The target was a YjgF-like protein from Rhodotorula.

Target sequence: MPAITAPGAPKPSPYLSSAIQTGNTLYLSGQCGVSPETGEFISGTVGDRTKRAMKNVEAILQAAGMTLADVVSSTIYLSAYTRDFEAMNIAYVESFPRGMTLPARTCIGVAALPKGTDVEISCIAVKQPSKAKL

Starting minibinder sequence: SALLQAIEDEEDWLELLQAQVRGAKAARERIRGIMEEIRRSPGPRSPEAQQELATLRAHREENREIIVRLQGKIAAARAELARLRAQL

The predicted pose of the binder on its target:
Amino acid sequence: MPAITAPGAPKPSPYLSSAIQTGNTLYLSGQCGVSPETGEFISGTVGDRTKRAMKNVEAILQAAGMTLADVVSSTIYLSAYTRDFEAMNIAYVESFPRGMTLPARTCIGVAALPKGTDVEISCIAVKQPSKAKL
Amino acid sequence: SALLQAIEDEEDWLELLQAQVRGAKAARERIRGIMEEIRRSPGPRSPEAQQELATLRAHREENREIIVRLQGKIAAARAELARLRAQL
Repeated sequence: MPAITAPGAPKPSPYLSSAIQTGNTLYLSGQCGVSPETGEFISGTVGDRTKRAMKNVEAILQAAGMTLADVVSSTIYLSAYTRDFEAMNIAYVESFPRGMTLPARTCIGVAALPKGTDVEISCIAVKQPSKAKL
Repeated sequence: SALLQAIEDEEDWLELLQAQVRGAKAARERIRGIMEEIRRSPGPRSPEAQQELATLRAHREENREIIVRLQGKIAAARAELARLRAQL
């Protein structure tokens, strides 16, 4: 039953866990541009919220002993796909260290996201044995 | 060789940056078109249209900043490529 507790990420709602680990695989809940300190969506642009969402993903990974290099799949949801894709995409790519293999990805437009936000990112990560031993 | 691999890596990086600039410029044109369409509508603008224009202005400013930042990264990548290729 190992649900992940991540102090550097927003507290999950009572309906879900931030992540569930089974074996070497971590299933993360979708992350939005929410401040872990205030629990509120940060102001600014879709790019700013994308960066915050990726920091929340990273905090959850770190709590599970993983890094962004362990992410094998990401799904990105945009409430205003045509308007926001390029700004989101640039912020998303910039969240990974240069030279890191980017995960497999799906990006789709959706009718709505929690509390009217514009971006949500869901990830699956697989712990790499060499990184776990370092 | 390590030099040839570094050149290839920098070329791939430059290609990614150039693709991002092309995408940002295309988005700039889409923003302009949407704003023009709203401005051509007859009669007083609704509160919803006024809010949409404000959102598009913010998006336009973010897009402008993105293009400038990416162009700076492209200049740096081109300089690094020149440095690496001079070592061949």

All structures, and all judgments of whether an edit strengthened, weakened or preserved binding, were computed rather than measured.

In round 1, L16->I in the binder's first helix scored below the starting design. Neither version could be placed reliably on the target, so no contact explained the difference. Isoleucine branches next to the backbone and generally suits a helix less well than leucine, which may have contributed.

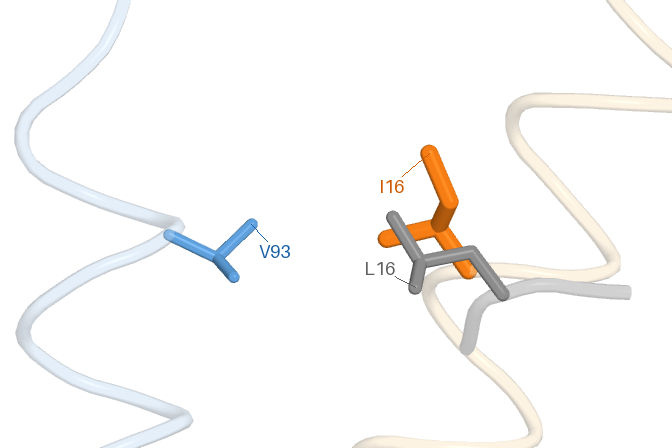
The L16->I edit with target V93, showing the old side chain in gray, the new one in orange and the target residue in blue. In every panel, a dashed line is a polar contact in that particular model; some don't hold up in repeat predictions, and the text doesn't count them.

Round 2 tried Q51->R in the binder's second helix, and predicted binding was essentially unchanged. The edit added a positive charge, but the binder's position on the target was uncertain with or without it. The starting design was retained.

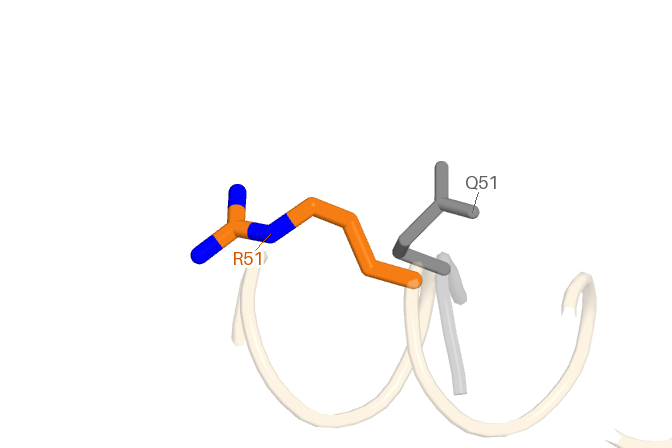
The Q51->R edit, with no target residue near enough to be drawn.

With L70->V, also in the second helix, the design of round 3 was predicted to bind worse. There was again no dependable model of the interface. Valine offers less hydrophobic surface than leucine and is a poorer helix former, and either property could have mattered. L70 was kept.

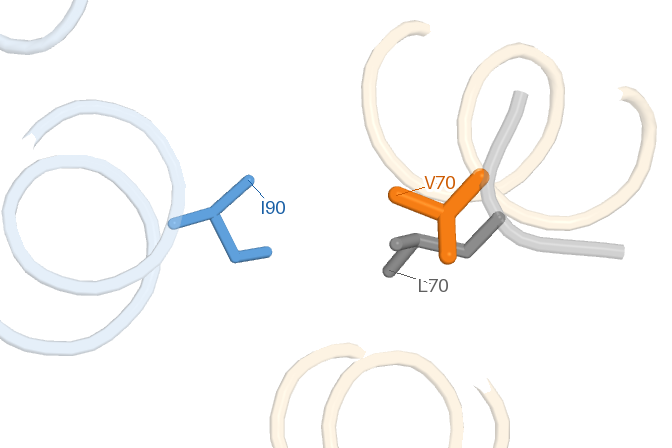
The L70->V edit, shown with target I90.

The second-helix edit E62->R, in round 4, was predicted to be damaging and was set aside. It replaced a negative side chain with a longer, positive one. Because neither binder had a well-defined placement, the effect could not be traced to a particular target residue.

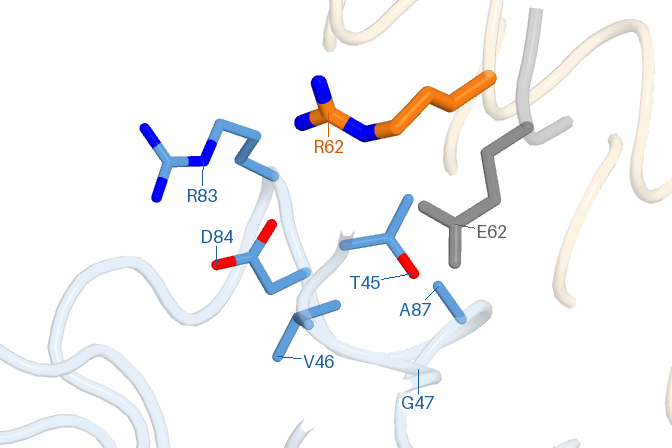
The E62->R edit, shown with target T45, V46, G47, R83, D84 and A87.

Round 5 made the edit W13->E in the first helix, giving what was expected to be a weaker binder. Losing a large aromatic surface or gaining a negative charge may have been responsible, although both complexes were too uncertain to tell. The starting sequence remained the best design so far.

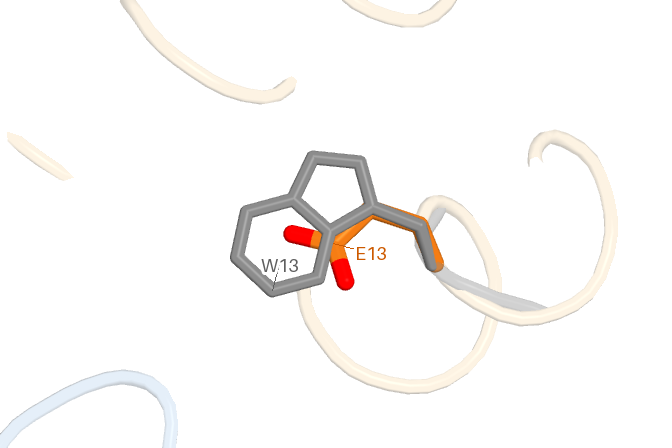
The W13->E edit, with the old binder superimposed on the new pose and no target residue near enough to be drawn.

In round 6, N63->L in the second helix scored above the starting design. Whereas the asparagine version had no reliable placement, the leucine version settled into a defined one, with L63 resting against target A87. An alanine on a target helix presents a small nonpolar surface, which leucine probably covered better than a polar amide could. Leucine may also have steadied the binder's own helix. This variant became the best design so far.

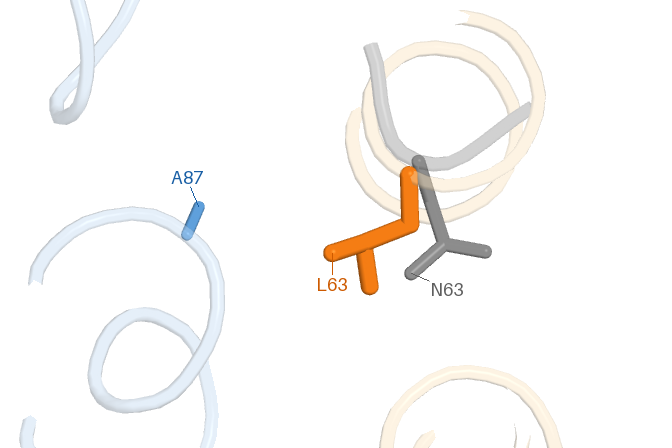
The N63->L edit, shown with target A87.

Round 7 added I31->L in the first helix, and predicted binding was stronger. Binder I31 had only grazed target R83, while L31 lightly brushed both T82 and R83. So small a change in contact explained little, though leucine's different branching may have improved the local fit or favored the helix. The edit was carried forward.

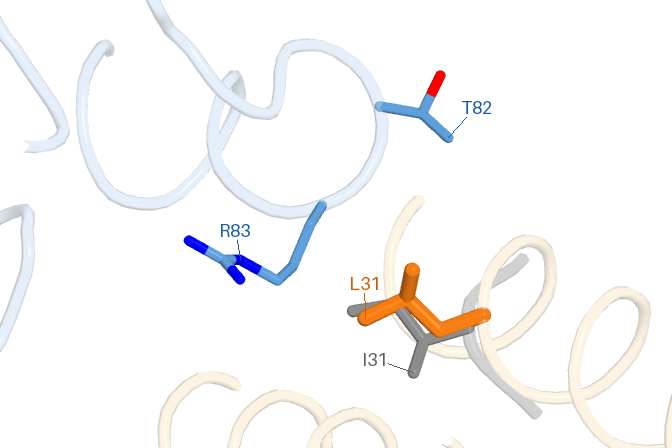
The I31->L edit, shown with target T82 and R83.

In round 8, R69->A in the second helix scored below the best design so far. Binder R69 had formed a salt bridge with target E94 while also lying near the positive charge of target K51. Alanine made no lasting contact with the target. The attraction to E94 apparently outweighed any repulsion from K51, and the arginine stayed.

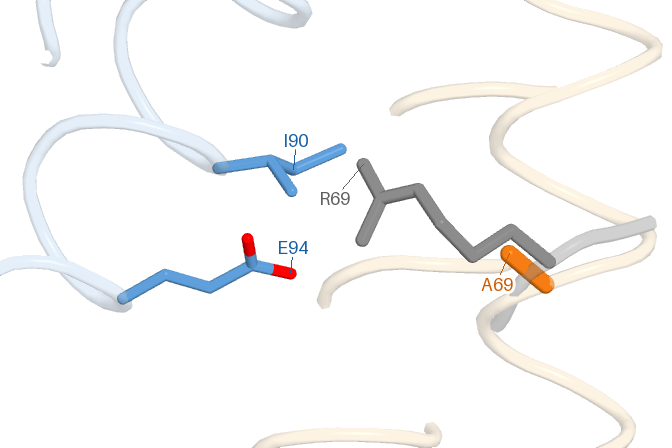
The R69->A edit, shown with target I90 and E94.

The variant of round 9, A24->L in the first helix, was predicted to bind far worse. Binder A24 had made glancing contact with target E86 and I90, and with leucine in its place the binder no longer had a dependable position on the target. The likely cause was crowding, as a gap that accommodates a methyl group may have no room for leucine. The edit was dropped.

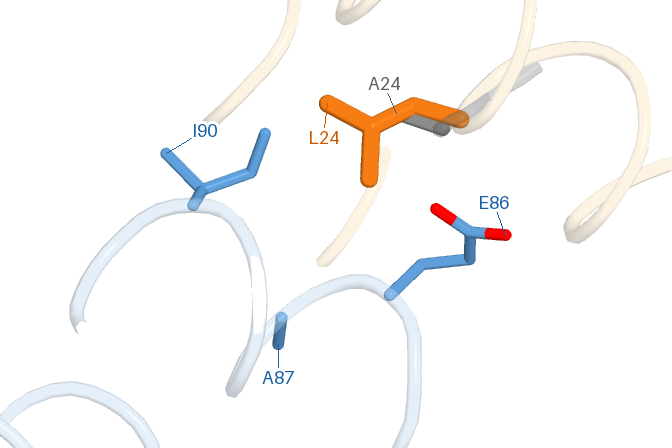
The A24->L edit, shown with target E86, A87 and I90.

Round 10 introduced E10->L in the first helix, and predicted binding was much weaker. Binder E10 had made a salt bridge with R98, on a target loop. Leucine could not pair with that charge, and the placement of the whole binder became uncertain. This suggested that the ion pair helped to anchor this end of the helix. E10 was retained.

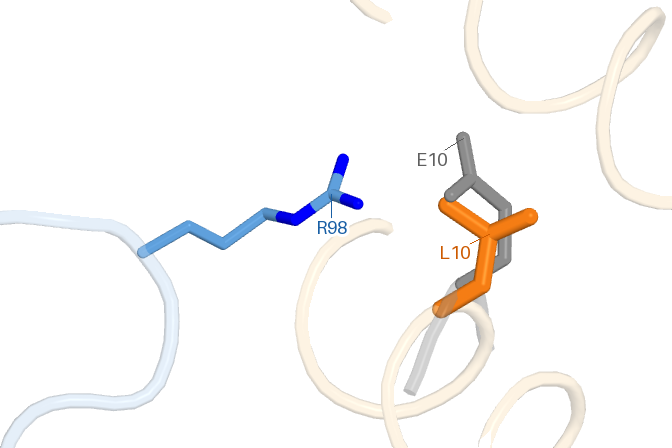
The E10->L edit, shown with target R98.

In round 11, T55->D in the second helix was predicted to be advantageous. Threonine had scarcely reached target R83, whereas aspartate formed a salt bridge with it. A negative charge beside the arginine plausibly helped in this version of the binder, although removing threonine's branched side chain may also have counted. D55 joined L31 and L63 in the best design so far.

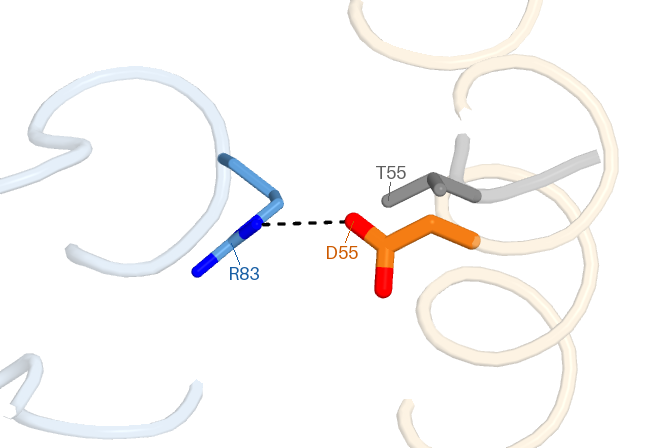
The T55->D edit, shown with target R83.

Round 12 tested H59->A, one turn further along the same helix, and the result was expected to be a far stronger binder. H59 had lain against target R83 and hydrogen-bonded to both R83 and D84. Alanine gave up those hydrogen bonds but stayed in contact with R83, and new contacts appeared elsewhere. Binder L31 now sat against target T82, binder D55 pressed against target R83, and binder E62 formed a hydrogen bond with the backbone of target G47. The bulky histidine had probably held the two surfaces apart, at a cost greater than its hydrogen bonds repaid. The edit was adopted.

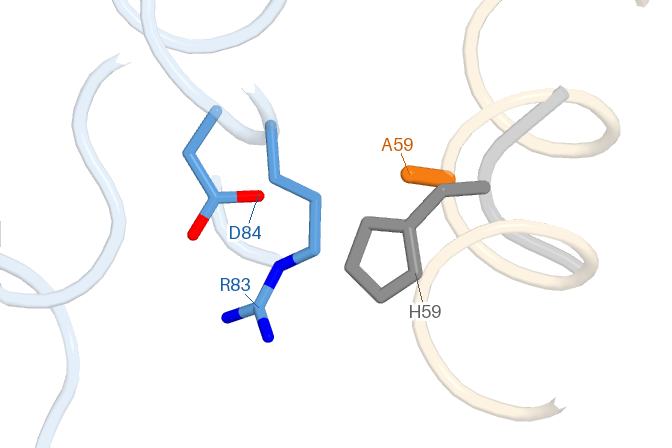
The H59->A edit, shown with target R83 and D84.

The first-helix edit I34->H, in round 13, was predicted to be tolerated, with no clear gain or loss. I34 had only skimmed target T82, and histidine found no consistent partner. The packing of binder L31 against T82 was also lost, which suggested that close contact with T82 was not essential. The best design so far kept I34.

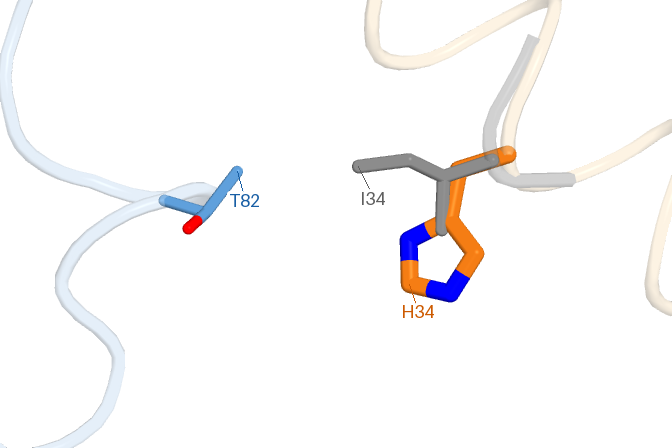
The I34->H edit, shown with target T82.

In round 14, Q20->I in the first helix scored below the best design so far and was not kept. Both side chains lay against target I90, so a more hydrophobic residue was not automatically a better partner for it. Binder L31 lost its packing against target T82, but the same loss had been harmless in round 13, and the contacts therefore did not explain the result well. The longer, more flexible glutamine may have fitted beside I90 more easily.

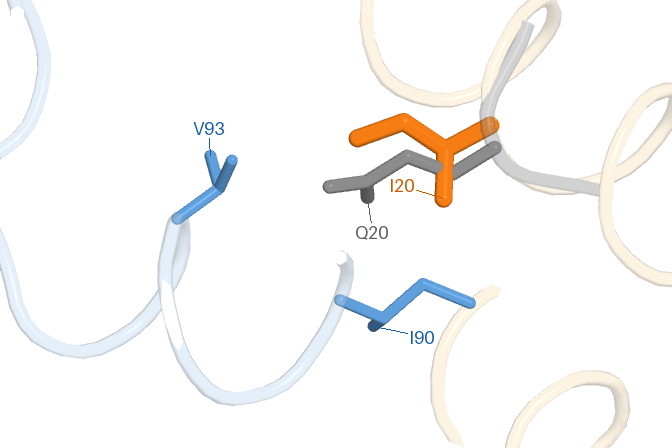
The Q20->I edit, shown with target I90 and V93.

With W13->Y in round 15, predicted binding stayed about the same. Tryptophan and tyrosine each rested against target R98, consistent with the general tendency of aromatic rings to associate with arginine. Either ring seemed sufficient at this first-helix position, and W13 was left in place.

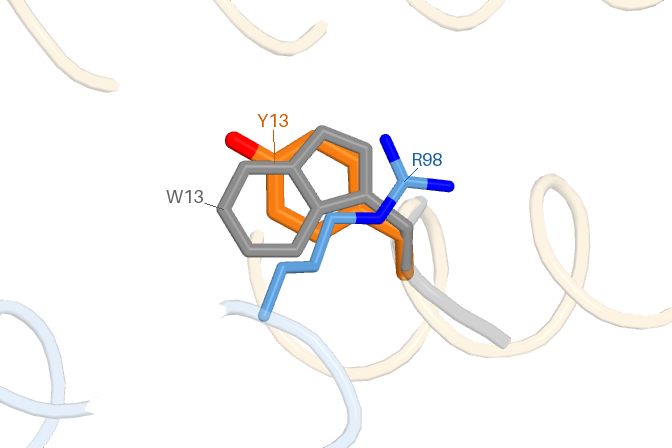
The W13->Y edit, shown with target R98.

Round 16 tried D55->A in the second helix, which scored about level with the best design so far. Alanine lost the salt bridge with target R83 but still lay against that residue. With A59 present, packing at position 55 thus appeared to be enough. The gain in round 11 may have come from removing threonine, or the charge may have mattered only while the binder still had H59. D55 was retained.

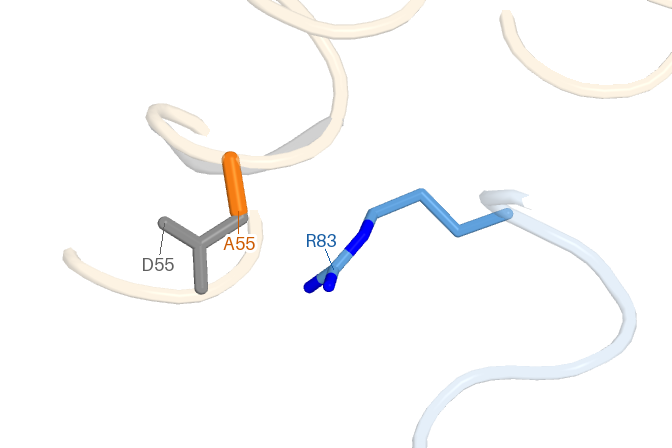
The D55->A edit, shown with target R83.

The best design overall was that of round 12, carrying I31->L + T55->D + H59->A + N63->L. It was predicted to bind far better than the starting design, and its interface was modelled with confidence.

Final sequence: SALLQAIEDEEDWLELLQAQVRGAKAARERLRGIMEEIRRSPGPRSPEAQQELADLRAAREELREIIVRLQGKIAAARAELARLRAQL

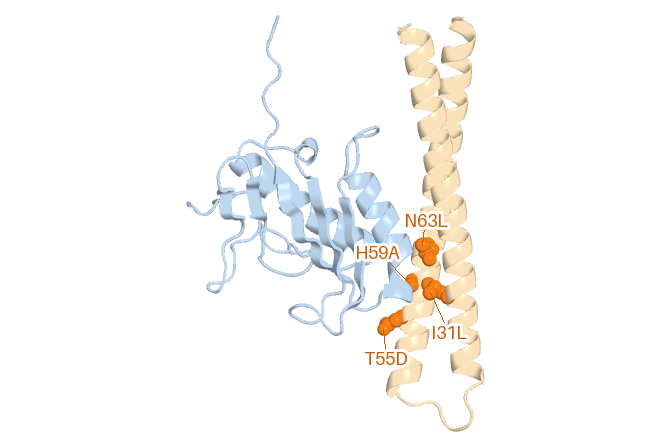
The whole final complex, with the target in pale blue, the binder in pale orange and the side chains that differ from the start as orange spheres.

Taken together, the predictions favored a binder that fitted closely along the target's helical surface from T82 to E94. At the center, they favored leucine at binder position 63, which covered target E86 and A87 in the final model, and small side chains at positions 24 and 59. Around target R83, they preferred leucine at binder position 31 and accepted either aspartate or alanine at 55, while glutamine at 20 suited target I90. Binder A27, L56 and I66 added further packing but were never varied.

Around this center, the predictions favored glutamate at binder position 10 and an aromatic ring at 13 for target R98, and arginine at 69 for target E94, which also paired with the untested binder K73. They also favored glutamate at 62, which hydrogen-bonded to target T45 and the G47 backbone in the final model. They disfavored bulk at binder positions 24 and 59, loss of the salt bridges at 10 and 69, charge reversal at 62, glutamate at 13, and the beta-branched replacements tried at 16, 20 and 70.